This site on the initiator binding domain-containing protein of Trichomonas vaginalis is mostly strands and loops, with charged and nonpolar side chains close together. A helical, 65-residue minibinder must cover the greasy parts without stranding polar groups away from water. Every structure and binding outcome here comes from prediction, and none from measurement.

Target: MTKYISVNKYMSGLKEELDPFTYLNVYFYHFEKSSFSKVWNIEPVKFAIVTKNGAKFKDLDIEGLLTVKESFDRRFSNLKEGKAYKLVIPYEPKKTDDYEYYESKVVEVQGKLGKKILESKPVFTPKEEENIDIDPEMF

Starting binder: SERYERLLDELVRRYREAGGSAAARAEIIDIAIQLIAQSEDEDDLKAVLSFAVRLRKALDELEAQ

This is the structural model for those sequences.
């Protein structure tokens, strides 16, 4: 059975656990719209954590598909199948008088990195997860 | 790399000339985020990420004074 995990909840939890100098790059390429048309299901491939001492790559520990509601999240409004993307979360919030927020971006990844992302396997796959090799040279 | 070294110096100078304002800081950080978003090469991505960390540290040090 495929589990669905809110992208916003998952990423908010990661930011709360990470050093405030951390960037998150989540690379993904495989997604589909749900039958309800306003929900994207996203299969992340890998992410990079940036610390004060440099970039580190870490496999995501996710047992399910990330979901996002397209109508509430313009970052994901123009995704196309067969393209590689990254979600870039800033290490520093923007501020207003009353609150802080992190303005993240979803952008297509082309070139060599994009090709490597498209050739890799998703972090979550059913049943065959023991056969997955993620190419460490991607990251 | 030498490109990001020059850019770091330029952005720090811009921050100081703007009086270290919050608006200047946000604009300068957005530049780093745009460079991260545009990177499509792993070696460049590592360089721009290192630059972004150094930039934030430099701005923090200036604000501490």
């Amino acid at each position: 059975m495929t589990k669905y995990i809110s992208v916003n909840k998952y990423m908010s939890g990661l930011k709360e656990e990470l050093d405030p100098f951390t960037y998150l790059n989540v690379y993904f390429y495989h997604f589909e719209k749900s039958s309800f048309s306003k929900v994207w299901n996203i299969e992340p491939v890998k992410f990079a954590i940036v610390t004060k001492n440099g970039a580190k790559f870490k496999d995501l520990d996710i047992e399910g598909l990330l979901t996002v509601k397209e109508s509430f999240d313009r970052r994901f409004s123009n995704l196309k199948e067969g393209k590689a993307y990254k979600l870039v979360i800033p290490y520093e919030p923007k501020k207003t008088d009353d609150y802080e927020y992190y303005e993240s971006k979803v952008v297509e990844v082309q070139g060599k990195l994009g090709k490597k992302i498209l050739e890799s396997k998703p972090v979550f796959t059913p049943k065959e997860e023991e056969n997955i090799d993620i190419d460490p040279e991607m990251f | 790399s030498e490109r990001y070294e020059r850019l770091l110096d330029e952005l720090v100078r811009r921050y100081r000339e703007a009086g270290g304002s919050a608006a200047a800081r946000a604009e300068i950080i957005d530049i780093a985020i745009q460079l991260i978003a545009q990177s499509e090469d792993e070696d460049d991505l590592k360089a721009v990420l290192s630059f972004a960390v150094r930039l934030r540290k430099a701005l923090d040090e200036l604000e501490a004074q």

Each mutant is made from, and compared with, the best design so far, called the parent. Mutations always refer to the binder.

## Mutant 1

Q: Does predicted binding survive I33L, A37E and E42D intact?

A: No, it weakens. The first two lie in helix 2 and the last in helix 3. Neither the starting design nor the mutant docks reliably, so no contacts explain the difference.

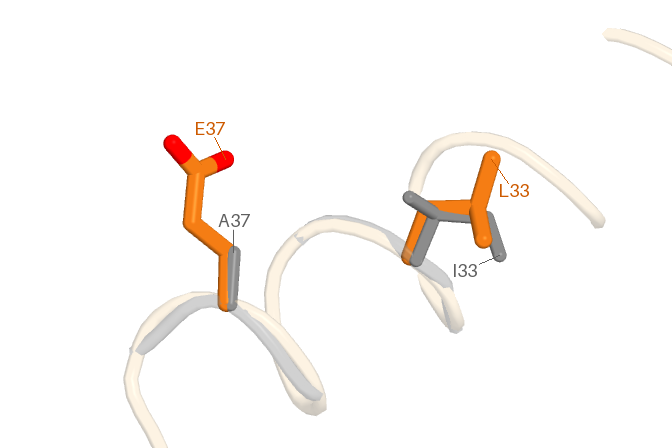
A37E and I33L, with old side chains gray, new ones orange and blue reserved for target residues, none close enough to draw here. Dashes in these pictures mark polar contacts in a single prediction; some don't hold up in repeat predictions, and the text doesn't count them.

## Mutant 2

Q: Do you estimate that E40F and E42R strengthen, weaken or preserve binding?

A: They weaken it, by this estimate. Acids in the loop and helix 3 give way to an aromatic ring and a base, but the binder still finds no definite placement.

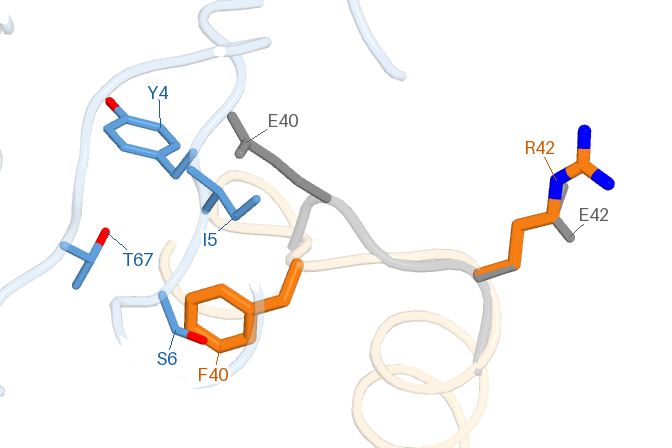
E40F and E42R with target Y4, I5, S6 and T67.

## Mutant 3

Q: If I33H and Q34E were made, would binding suffer?

A: No, predicted binding improves greatly, and a credible pose appears. On helix 2, H33 nestles against target Y23, P90, S104 and K105 and hydrogen-bonds to the backbone of target V88. E34 forms salt bridges with target R75 and K105. A polar ring and a carboxylate seem well matched to this patch, though their shares cannot be separated. This becomes the parent.

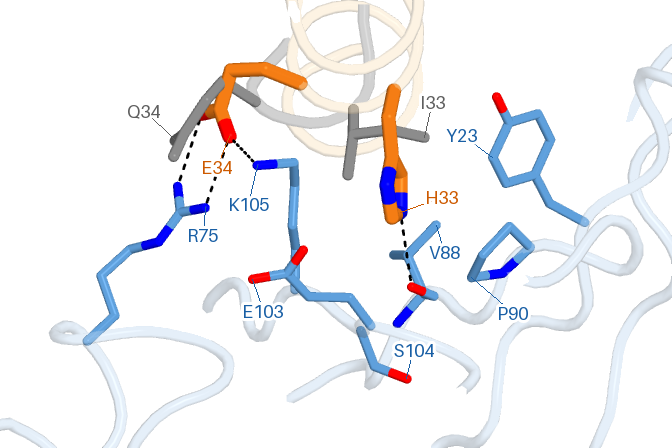
I33H and Q34E with target Y23, R75, V88, P90 and K105.

## Mutant 4

Q: Does binding survive E34A and A37R intact?

A: No, it is predicted to weaken sharply, with no dependable pose. Alanine cannot make E34's salt bridges. A37 lay against target V88 and K105, its backbone hydrogen-bonded to target K86; arginine there probably brings crowding and repulsion.

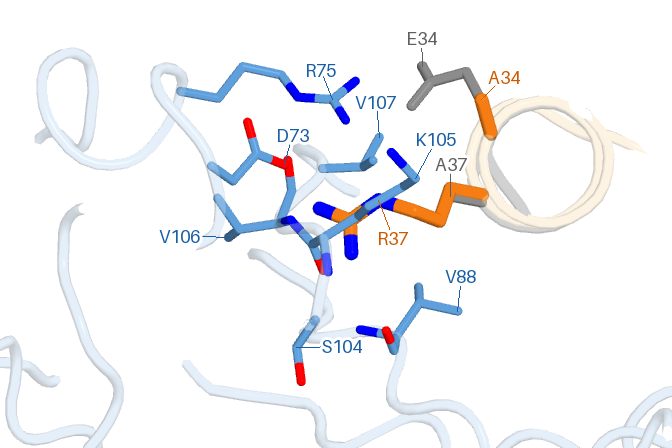
A37R and E34A with target R75, V88 and K105.

## Mutant 5

Q: What is your estimate for A26S, I36V and E40Q: stronger, weaker or preserved binding?

A: Stronger, by this estimate. In the loop, E40 had no lasting contact, whereas Q40 hydrogen-bonds to the backbone of target E108 and Q110, perhaps because an amide can donate as well as accept. On helix 2, V36 keeps isoleucine's contact with target Y23, and S26 newly grazes target K94. Binder L49 also reaches target Y23, although binder D30 nears the like-charged target E103. All three mutations carry forward.

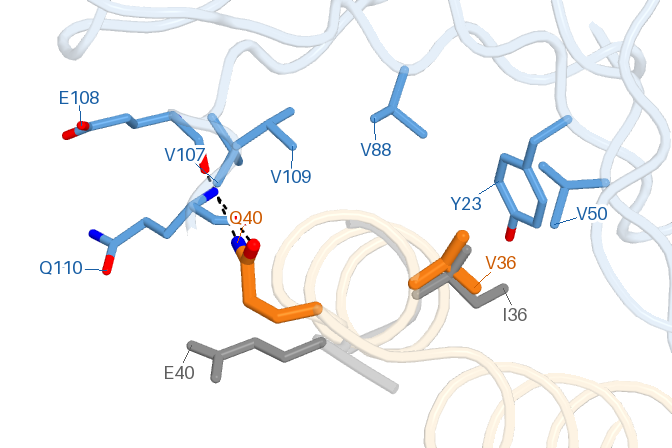
I36V and E40Q with target Y23, E108 and Q110.

## Mutant 6

Q: Would binding suffer with I29L, E42F, A52L and R56E?

A: Yes, severely in the prediction, and the pose becomes uncertain. On helix 3, R56 rested on target F21, A52 brushed it, and E42 skimmed target N53 to A55; I29 had no stable partner. Added bulk or reversed charge may disturb this flank.

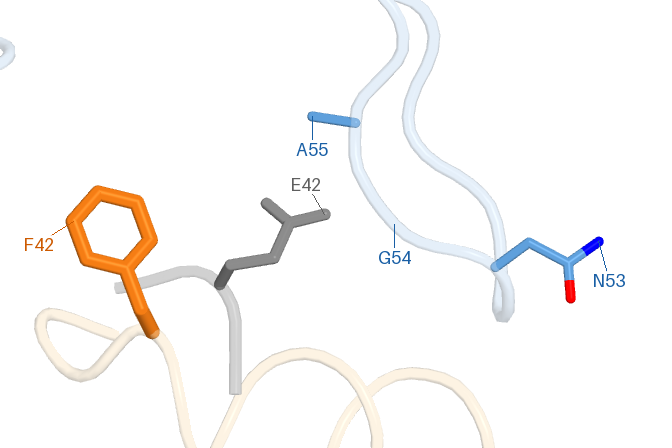
E42F with target N53, G54 and A55.

## Mutant 7

Q: Does binding come through E34D, Q40E, E42R and K46R intact?

A: No, modelled binding falls steeply, without a reliable pose. Aspartate keeps the charge at 34 but may be too short to bridge target R75 and K105. Q40E removes the amide that met the target backbone, and the helix 3 mutations alter contacts near target G54.

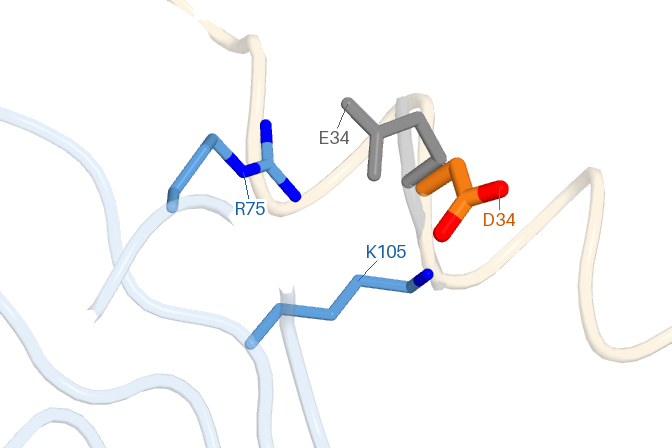
E34D with target R75 and K105.

## Mutant 8

Q: Would you expect S39F, E42T, K46Y and A52T to strengthen, weaken or preserve binding?

A: Weaken it greatly, by this estimate, leaving docking unresolved. Loop residue S39 made a backbone hydrogen bond to target K86, and K46 lay against target N53 and G54; large rings may not fit there. E42 and A52 made only glancing contacts.

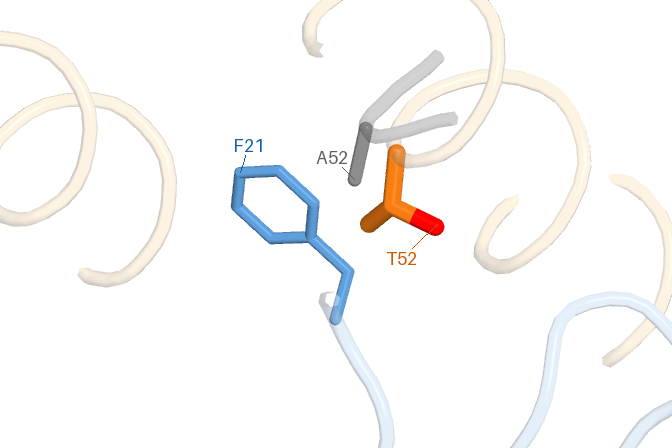
A52T with target F21.

## Mutant 9

Q: If I29M and H33L were made, would binding suffer?

A: Yes, predicted binding suffers badly. M29 just reaches target E92. L33 still contacts target Y23, P90 and K105, but its side chain cannot hydrogen-bond to target V88. The pose shifts: binder D30 trades target K105 for K94, and binder E34 and A37 stop packing against that same K105. Nonpolar contact alone seems a poor substitute for histidine.

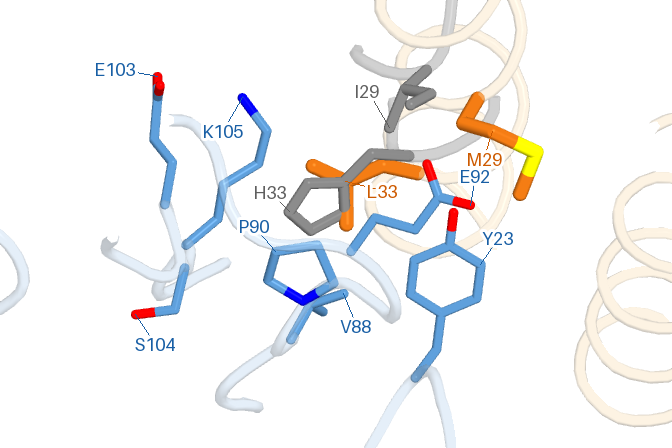
H33L and I29M with target Y23, V88, P90, E92 and K105.

## Mutant 10

Q: Does binding survive A37R, L45Y, K46R and S50N?

A: No, the prediction is far weaker and offers no trustworthy pose. Arginine again replaces the small A37 beside target K105, a plausible clash. The helix 3 mutations also enlarge residues touching target V50, K52, N53 and G54, so blame is uncertain.

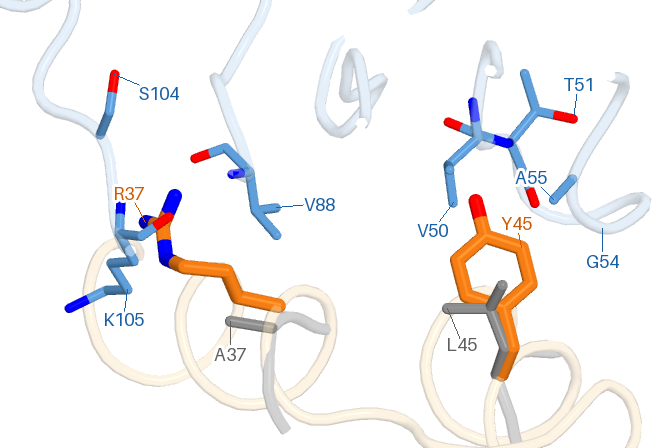
A37R and L45Y with target V50, V88 and K105.

## Mutant 11

Q: By your estimate, do D30Q and E34K strengthen, weaken or preserve binding?

A: They weaken it drastically, by this estimate, and no clear pose remains. Both acids paired with target K105, and E34 also with target R75. Neutralizing D30 should ease repulsion from target E103, but costs its salt bridge, while K34 would face positive charges.

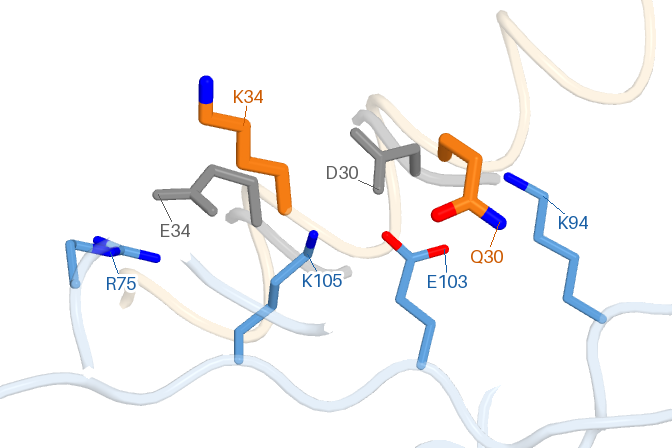
D30Q and E34K with target R75, E103 and K105.

## Mutant 12

Q: Would binding suffer from I28F, L45E, L49I and S50D?

A: No, it is predicted to improve. On helix 3, I49 keeps target V50 and gains G54 but leaves Y23, T51 and K52. E45 gives up target V50 and only brushes A55. F28 and D50 have no regular partners. Binder D30 no longer crowds target E103, which may help, while binder R56 leaves target F21 and now pairs with E92. With so much packing lost, the contacts explain the gain only partly. This is the new parent.

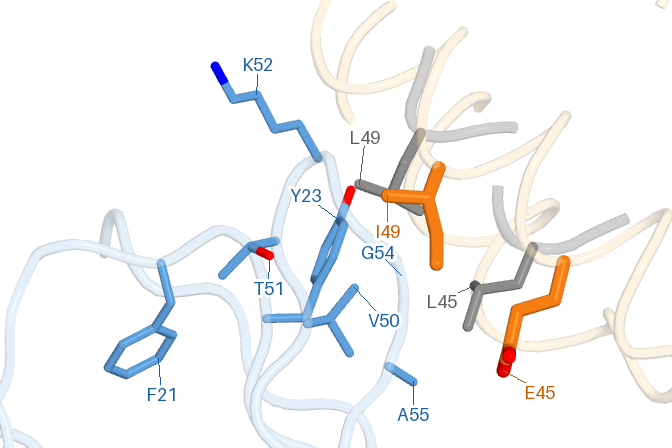
L49I and L45E with target Y23, V50, G54 and A55.

## Mutant 13

Q: Does binding stay intact with H33D, A52I and R56Q?

A: No, computed binding drops heavily and placement becomes doubtful. Aspartate lacks the ring that fitted between target Y23 and P90. Glutamine cannot keep R56's salt bridge with target E92, and isoleucine adds bulk where A52 grazed target Y23.

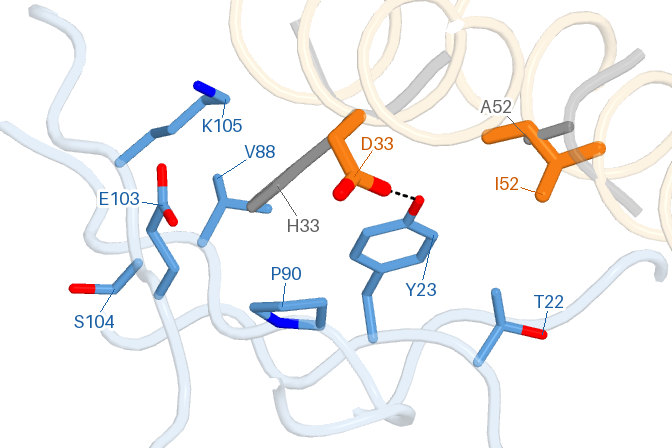
H33D and A52I with target Y23, V88 and P90.

## Mutant 14

Q: What is your estimate of binding after D30I, E34Q, Q38M and V53I?

A: Much weaker, by this estimate, with no settled pose. Losing both acids that faced target K105 is the likeliest cause. However, Q38 also skimmed target R75 and V107, and V53 rested against target K52.

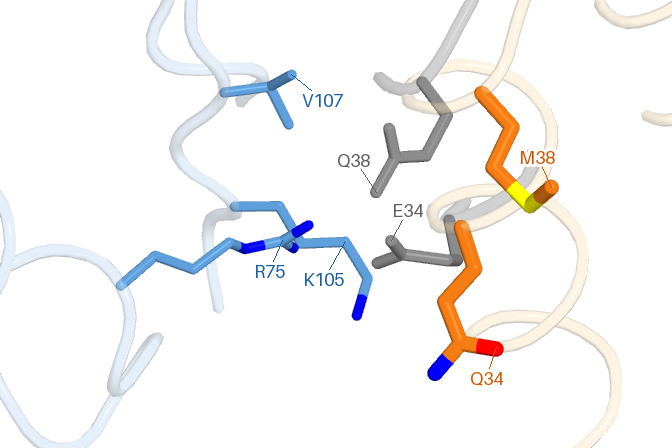
E34Q and Q38M with target R75, K105 and V107.

## Mutant 15

Q: If S26G, H33Y and V36L were made, would binding suffer?

A: Yes, greatly in the prediction, which yields no convincing pose. Tyrosine may be too long to reproduce H33's hydrogen bond to target V88. Leucine changes the shape presented to target Y23, and glycine, replacing a serine near target K94, could loosen helix 2.

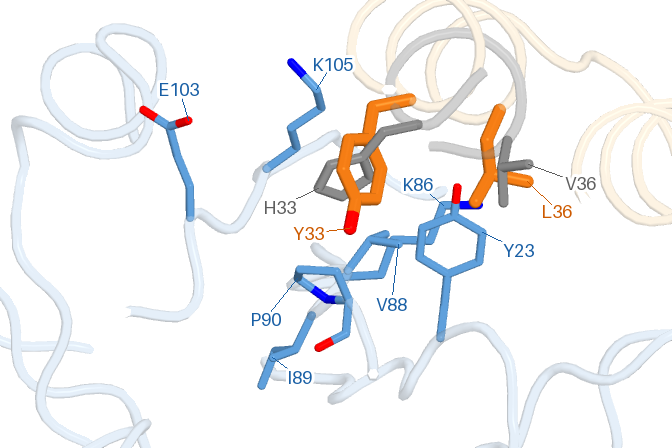
H33Y and V36L with target Y23, V88 and P90.

## Mutant 16

Q: Does binding survive H33L and A37E intact?

A: No, predicted binding weakens greatly. Of histidine's partners, L33 keeps only target Y23. E37 touches target V88 and V107 and pairs with K105, but the pose shifts, breaking the bridges from binder D30 to target K105 and binder E34 to target R75. New contacts, including binder R25 with target E92, apparently cannot compensate.

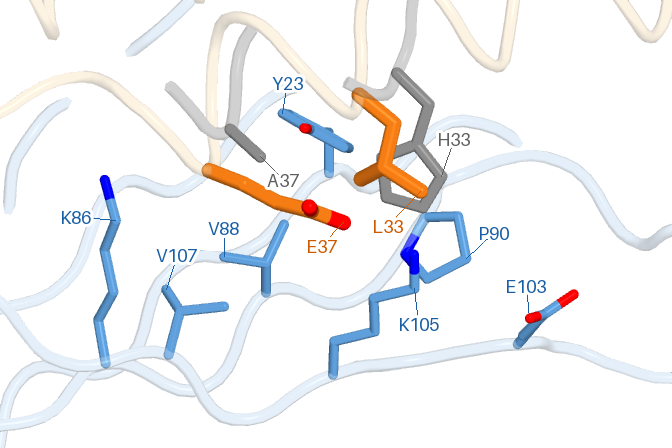
H33L and A37E with target Y23, V88, K105 and V107.

## Mutant 17

Q: Do you estimate that A23E and D44E strengthen, weaken or preserve binding?

A: They weaken it greatly, by this estimate. Neither position, in helices 2 and 3, holds onto the target before or after. Binder H33 loses target S104, binder I49 loses target G54, and binder Q38 gains packing against target V107. These small changes do not explain so large a loss.

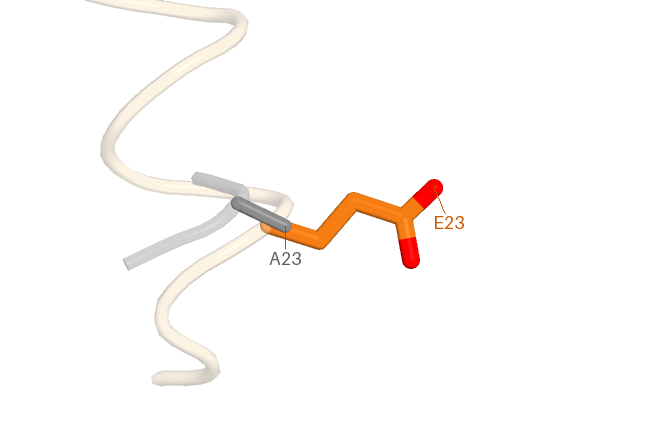
A23E, with no target residue close enough to draw.

## Mutant 18

Q: Would binding suffer with D9R and K46R?

A: No, it is predicted to hold roughly steady. Position 9, in helix 1, stays clear of the target, and the previously unengaged position 46 now grazes target K56. The pose shifts, with binder H33 and V36 gaining packing against target V88 while binder I49 loses target V50 and G54. These changes may offset each other, and the parent stays.

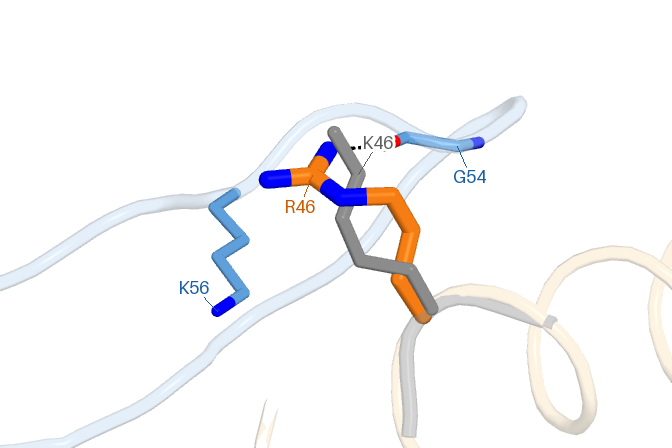
K46R with target G54 and K56.

## The resulting design

Mutant 12 is the best overall, predicted to bind far better than the start. It carries A26S, I28F, I33H, Q34E, I36V, E40Q, L45E, L49I and S50D.

Final binder: SERYERLLDELVRRYREAGGSAAARSEFIDIAHELVAQSQDEDDEKAVIDFAVRLRKALDELEAQ

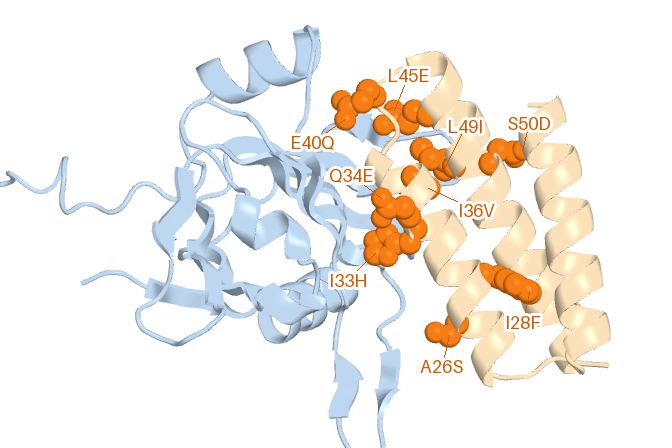
The final complex, with the target pale blue, the binder pale orange and side chains that differ from the start as orange spheres.

The predictions favor an interface centered on binder helix 2. Position 33 suits histidine, which packs between target Y23 and P90 while hydrogen-bonding to the target V88 backbone. Glutamate at 34 reaches target R75 and K105, supported by aspartate at 30. Valine at 36 covers target Y23, and a small alanine at 37 fits against target V88 and K105.

In the binder's loop, the S39 backbone meets target K86, and the favored glutamine at 40 meets the backbone of target E108 and Q110. Helix 3 adds nonpolar side chains at 49 and 53, against target V50 and K52, and arginine at 56 for target E92.

The predictions disfavor leucine, aspartate or tyrosine at 33, a shorter, neutral or positive residue at 34, removing the acid at 30, and large charged residues at 37. Because every mutant combines mutations, these preferences are inferred from groups of changes, and even positions away from the interface cannot be assumed safe to alter.